Side-chain preferences of an antibody Fv against Fas apoptotic inhibitory molecule 1

The surface that this antibody covers on Fas apoptotic inhibitory molecule 1, from Euteleosteomorpha, comprises a largely hydrophobic loop with basic residues in and beside it, a threonine-rich turn, and a neighboring pair of strands with their connecting loop. Nothing here is measured in the laboratory: every structure and outcome comes from a computational prediction.

Target sequence: MSGDLVGVWEVALSDGVHRIEFEHGTTTGKRVIYIDGKEIVRRDWMFKLVGKETFNVGSVDTKATINIDAVSGFAYKYTLEINGKSLKTYM

Starting Fv: VH: QVQLQESGPGLVKPSETLSVTCTVSGGSLKWYEPSVGWIRQPPGKGLEWIGSIFSIRSIHYNPSLKSRVTISVDTSKNQFSLKLSSVTAADTAVYYCARYEVKDDEDNGGGNYAYLAHWGQGTLVTVSS VL: DIQMTQSPSTLSASVGDSVTITCRASQSISSYLAWYQQKPGKAPKLLIYKASTLQSGVPSRFSGSGSGTEFTLTISSLQPDDFATYYCQQNYTFLGTFGQGTKLEIK

Binder residues carry the prefix H: or L: for the heavy or light chain, and target residues have none. Numbering is sequential along each chain and follows no antibody scheme. Each design is compared with the parent sequence, the best found up to that point.

The first design, H:S35->Y, replaces a CDR-H1 serine that has no stable contact with the target. It ranks higher and becomes the parent sequence. The tyrosine grazes F47 and K48, and H:N112 gains a hydrogen bond to the K48 backbone, so the ring may help by positioning CDR-H3.

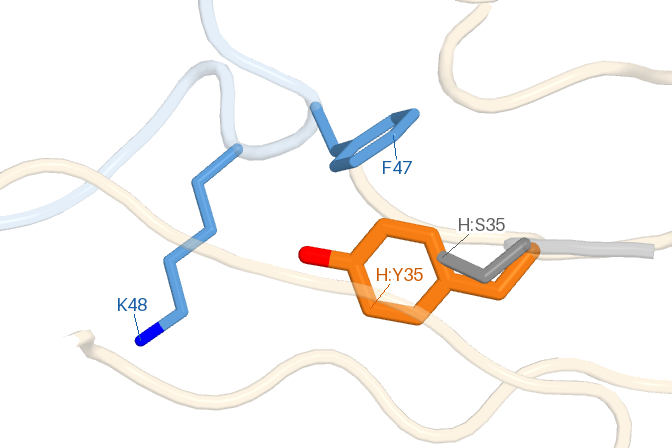
H:S35->Y beside F47 and K48, with the old side chain gray, the new one orange and target residues blue. Dashes in these pictures mark polar contacts in a single prediction; the text goes by what most predictions agree on, which may be fewer bonds.

In CDR-H2, H:I56->T/H:R57->Q changes an isoleucine lying against F74 and an arginine that touches and hydrogen-bonds to T26. The calculation disfavors the pair. Both new residues keep those contacts, so the cost may lie in reduced hydrophobic surface, lost charge or both.

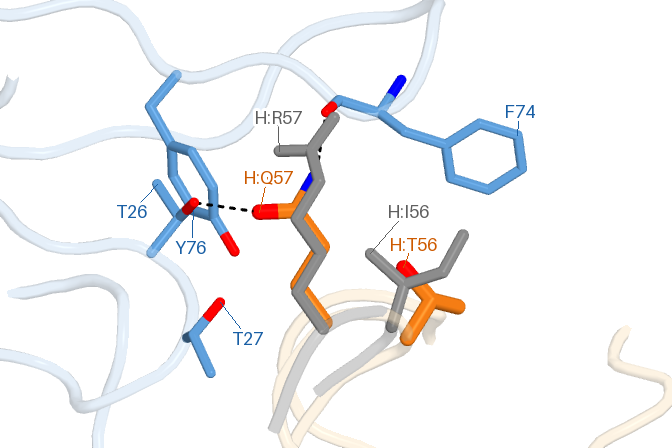
H:I56->T/H:R57->Q with T26, T27, F74 and Y76.

H:W31->Y alters the CDR-H1 tryptophan that rests on A70, F74, A75 and Y76. This design ranks far lower, and no reliable pose is found for it. A smaller, more polar ring probably cannot cover the patch as the indole does.

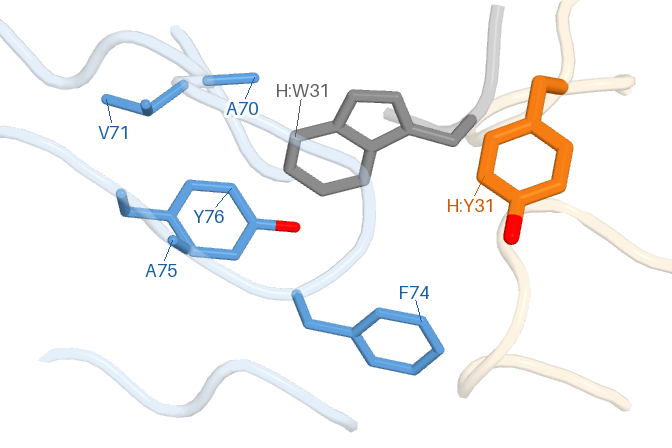
H:W31->Y with A70, V71, F74, A75 and Y76.

H:G110->A/L:T93->M changes a CDR-H3 glycine that brushes R43 and a CDR-L3 threonine at the edge of W45 and F47. The combination is predicted to be harmless, and the parent sequence stays. The methionine meets W45, L:Y32 reaches W45 and F47, and L:N91 reaches F47, while H:N112 loses its bond to K48. These gains and the loss may offset each other.

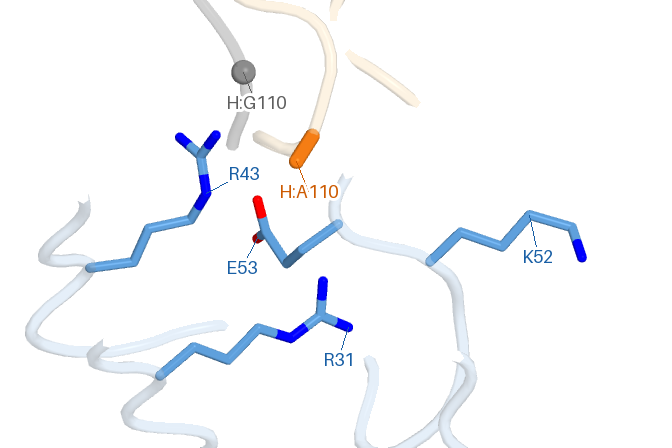
H:G110->A with R31, R43, K52 and E53.

H:N112->D puts a charge on a CDR-H3 position whose asparagine contacts M46 and F47 and hydrogen-bonds to the backbone of F47 and K48. The ranking is essentially unchanged, and the mutation is not adopted here. Aspartate keeps the same contacts, consistent with its similar shape and ability to accept hydrogen bonds.

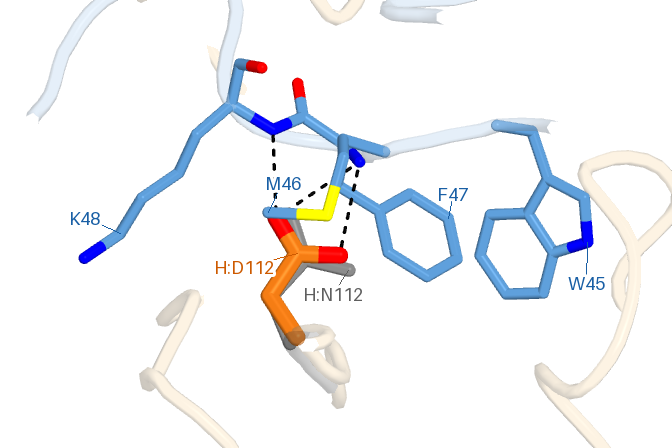
H:N112->D with W45, M46, F47 and K48.

H:G109->F adds a ring to a CDR-H3 glycine whose backbone hydrogen-bonds to R43. It is strongly disfavored. The bond persists, so the contacts do not explain the result; the loop may need the backbone freedom of glycine.

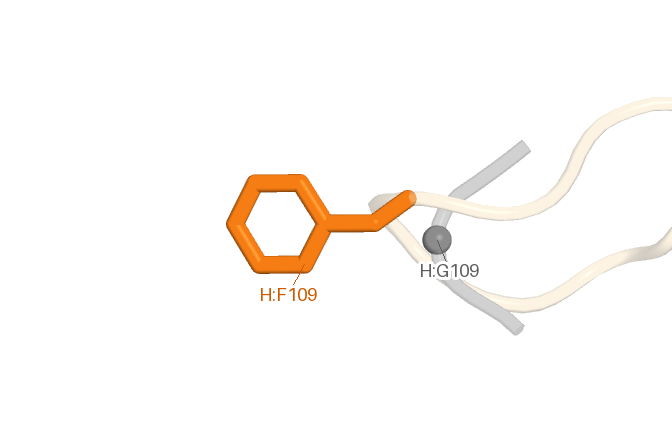
H:G109->F, with no target residue near enough to be drawn.

L:F94->T replaces the CDR-L3 phenylalanine nestled among T28, W45, M46 and F47. The mutation is predicted to be very harmful. Threonine retains only W45, and H:N112 loses its bond to K48. New contacts from H:Y32 to Y76 and from H:Y35 to F47 apparently cannot replace a ring that bridges two target loops.

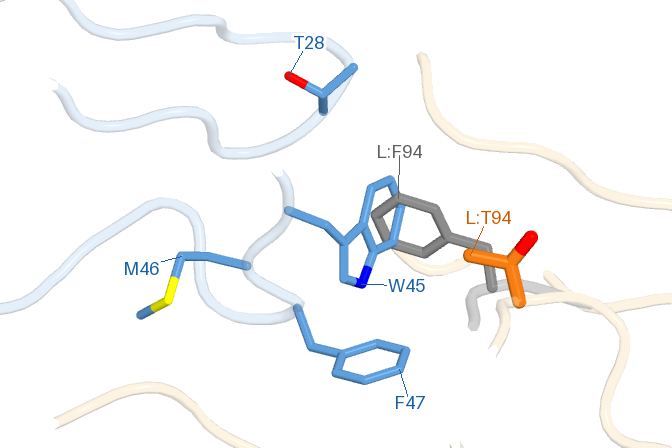
L:F94->T with T28, W45, M46 and F47.

H:F54->M/H:N112->V changes both a CDR-H2 phenylalanine lying on F47 and the asparagine bonded to the backbone of F47 and K48. The design falls far below the parent sequence, and its placement on the target is uncertain. A valine side chain cannot hydrogen-bond and methionine lacks a flat ring, but their effects cannot be separated.

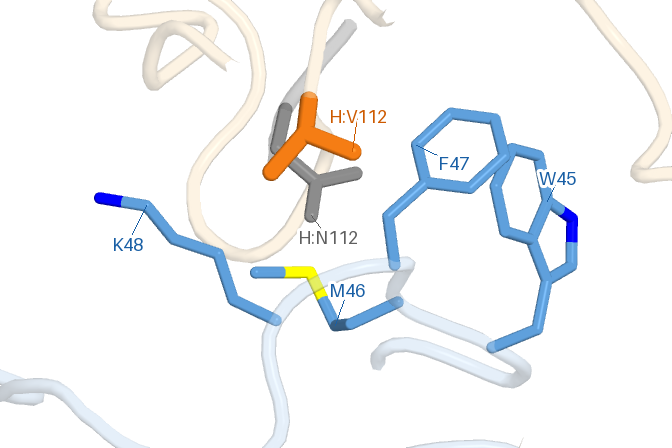
H:N112->V, laid onto the earlier design's pose, with W45, M46, F47 and K48.

H:Y32->R exchanges the CDR-H1 tyrosine that leans on V50 and A70. The calculation strongly disfavors it and yields no dependable complex. A flexible, charged side chain is presumably a poor partner for these nonpolar residues.

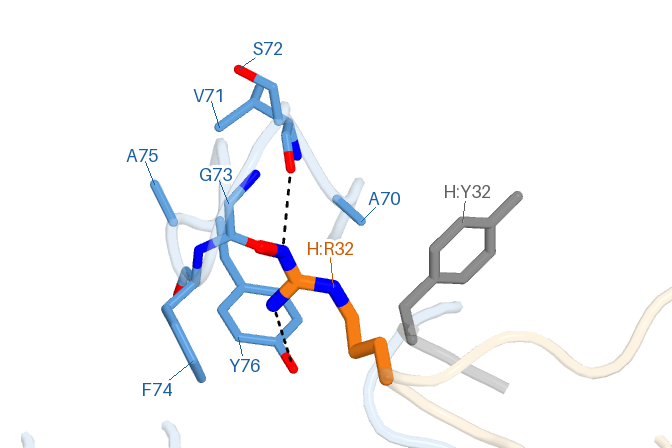
H:Y32->R with the target segment from A70 to Y76.

H:D104->Q neutralizes the CDR-H3 aspartate that forms a salt bridge with K48. It ranks lower. Glutamine instead hydrogen-bonds to R31 and E53 and touches M46, while H:N112 loses its bond to K48. The charge pair seems to be worth more than these neutral replacements.

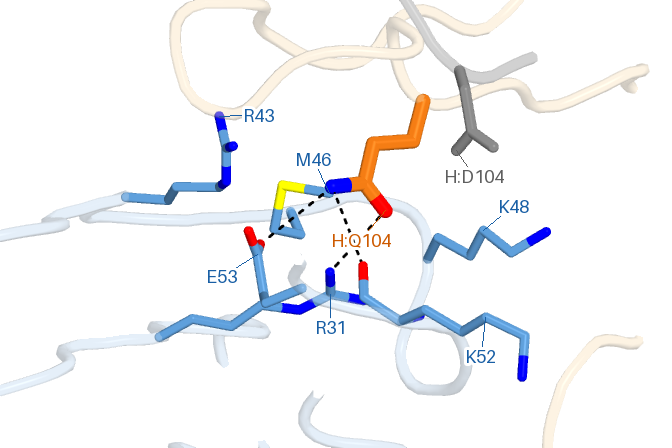
H:D104->Q with R31, M46, K48 and E53 among the target residues drawn.

H:N112->D/L:T93->G revisits the asparagine bonded to the F47 and K48 backbone and removes the threonine side chain that skims W45 and F47. The pair is favored, and both mutations enter the parent sequence. Contacts at both positions are unchanged, while H:R57 gains a hydrogen bond to the F74 backbone. Since the aspartate alone is neutral, the glycine appears to contribute, by itself or together with it, perhaps by letting CDR-L3 settle differently.

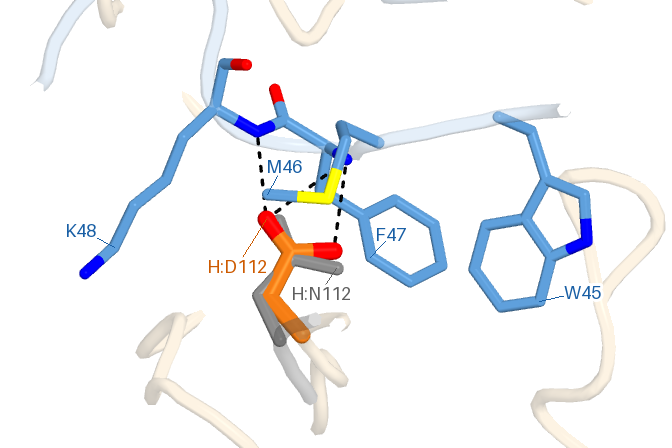
The H:N112->D mutation beside W45, M46, F47 and K48.

H:F54->S puts a small polar residue in place of the ring that lies on F47. This is predicted to be harmful. Serine still touches F47 and hydrogen-bonds to its backbone, while H:S58 gains packing against T27 and H:R57 loses its packing against T26. The new bond probably does not repay the lost contact between aromatic rings.

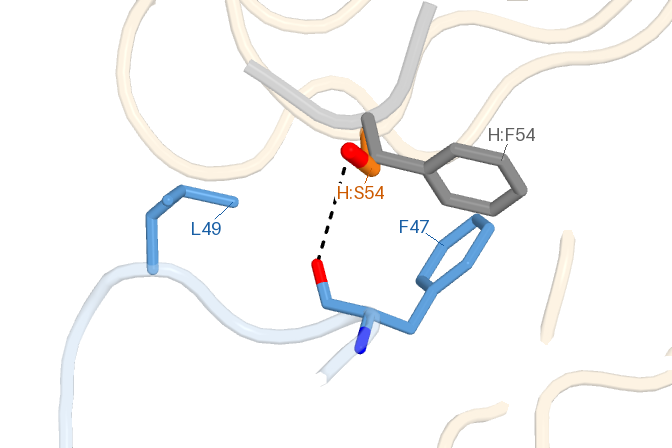
H:F54->S with F47 and L49.

H:H60->S shortens a CDR-H2 histidine that only just reaches T27. The calculation is indifferent, and the histidine stays. Serine makes no lasting contact, L:Y32 meets F47, and H:R57 no longer lies against T26, which suggests a peripheral position in this parent sequence.

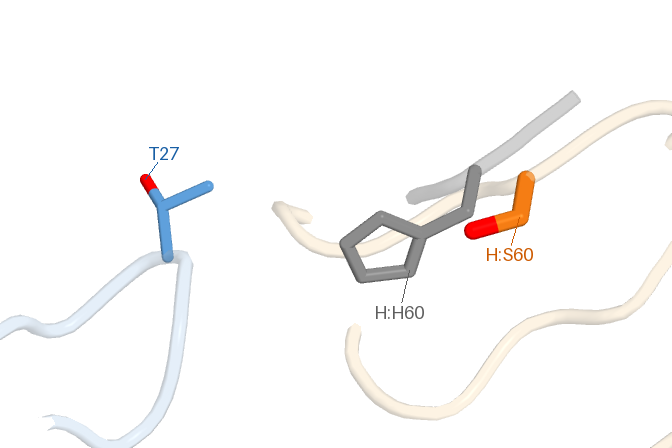
H:H60->S with T27.

H:G111->Q gives a side chain to a CDR-H3 glycine in light contact with R43 and M46. Predicted to be helpful, it is carried forward. Glutamine lies against W45 and hydrogen-bonds to its backbone, while H:R57 and H:H60 gain hydrogen bonds with T27 and H:S58 packs against it. A long side chain with an amide tip plausibly suits a site offering both a ring and accessible backbone.

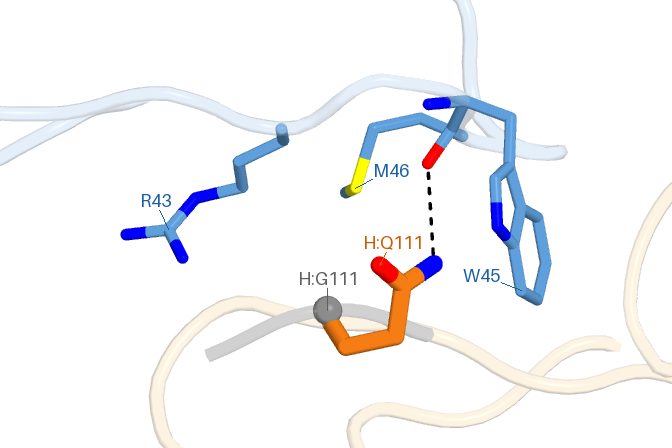
H:G111->Q with R43, W45 and M46.

H:G110->M enlarges the adjacent glycine, which is itself in slight contact with R43 and M46. The design ranks lower, although methionine now lies against R43. Alanine is tolerated here in a paired design, so the likelier problem is hydrophobic bulk beside a charged residue.

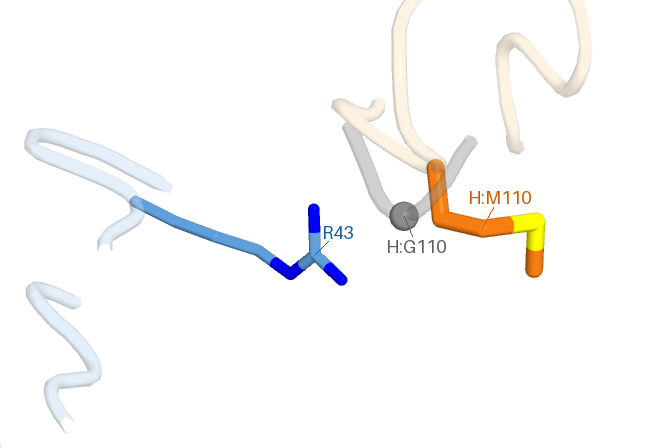
H:G110->M with R43.

H:D112->M/H:Y113->M replaces the aspartate bonded to the F47 and K48 backbone and a neighboring tyrosine that grazes F47. The pair is heavily disfavored and cannot be placed with confidence. Loss of the backbone bonds is a plausible cause, though the tyrosine may also support the loop.

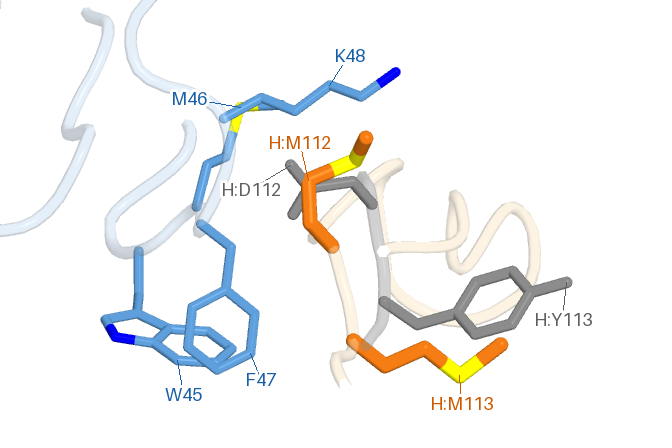
H:D112->M/H:Y113->M with W45, M46, F47 and K48.

The best design overall carries H:S35->Y/H:G111->Q/H:N112->D/L:T93->G. It ranks far higher than the starting Fv, and its interface is predicted with confidence.

Final Fv: VH: QVQLQESGPGLVKPSETLSVTCTVSGGSLKWYEPYVGWIRQPPGKGLEWIGSIFSIRSIHYNPSLKSRVTISVDTSKNQFSLKLSSVTAADTAVYYCARYEVKDDEDNGGQDYAYLAHWGQGTLVTVSS VL: DIQMTQSPSTLSASVGDSVTITCRASQSISSYLAWYQQKPGKAPKLLIYKASTLQSGVPSRFSGSGSGTEFTLTISSLQPDDFATYYCQQNYGFLGTFGQGTKLEIK

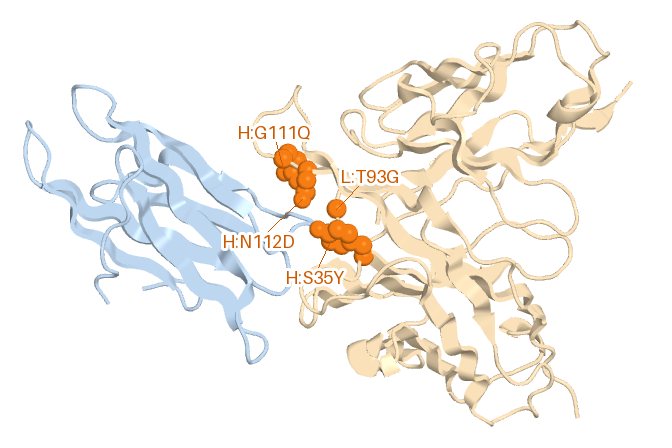
The whole final complex, with the target pale blue, the binder pale orange and the side chains that differ from the start as orange spheres.

Against this target, the predictions favor aromatic side chains over the hydrophobic surface: H:W31 on A70 and F74 to Y76, H:Y32 on V50 and A70, H:F54 on F47, and L:F94 across T28 and W45 to F47, with H:Y35 as a useful addition nearby. In CDR-H3 they favor specific polar partners, namely an acid at H:104 for K48, glutamine at H:111 for W45, and asparagine or aspartate at H:112 for the backbone of F47 and K48. They also favor keeping H:I56 and H:R57 as a pair, glycine at H:109, a small residue at H:110 and, at least alongside H:D112, glycine at L:93. The changes they disfavor are shrinking the aromatic anchors or making them polar, neutralizing the salt bridge, and adding hydrophobic bulk at H:109 or H:110. A nonpolar residue at H:112 is also suspect, although it appears only in paired mutations.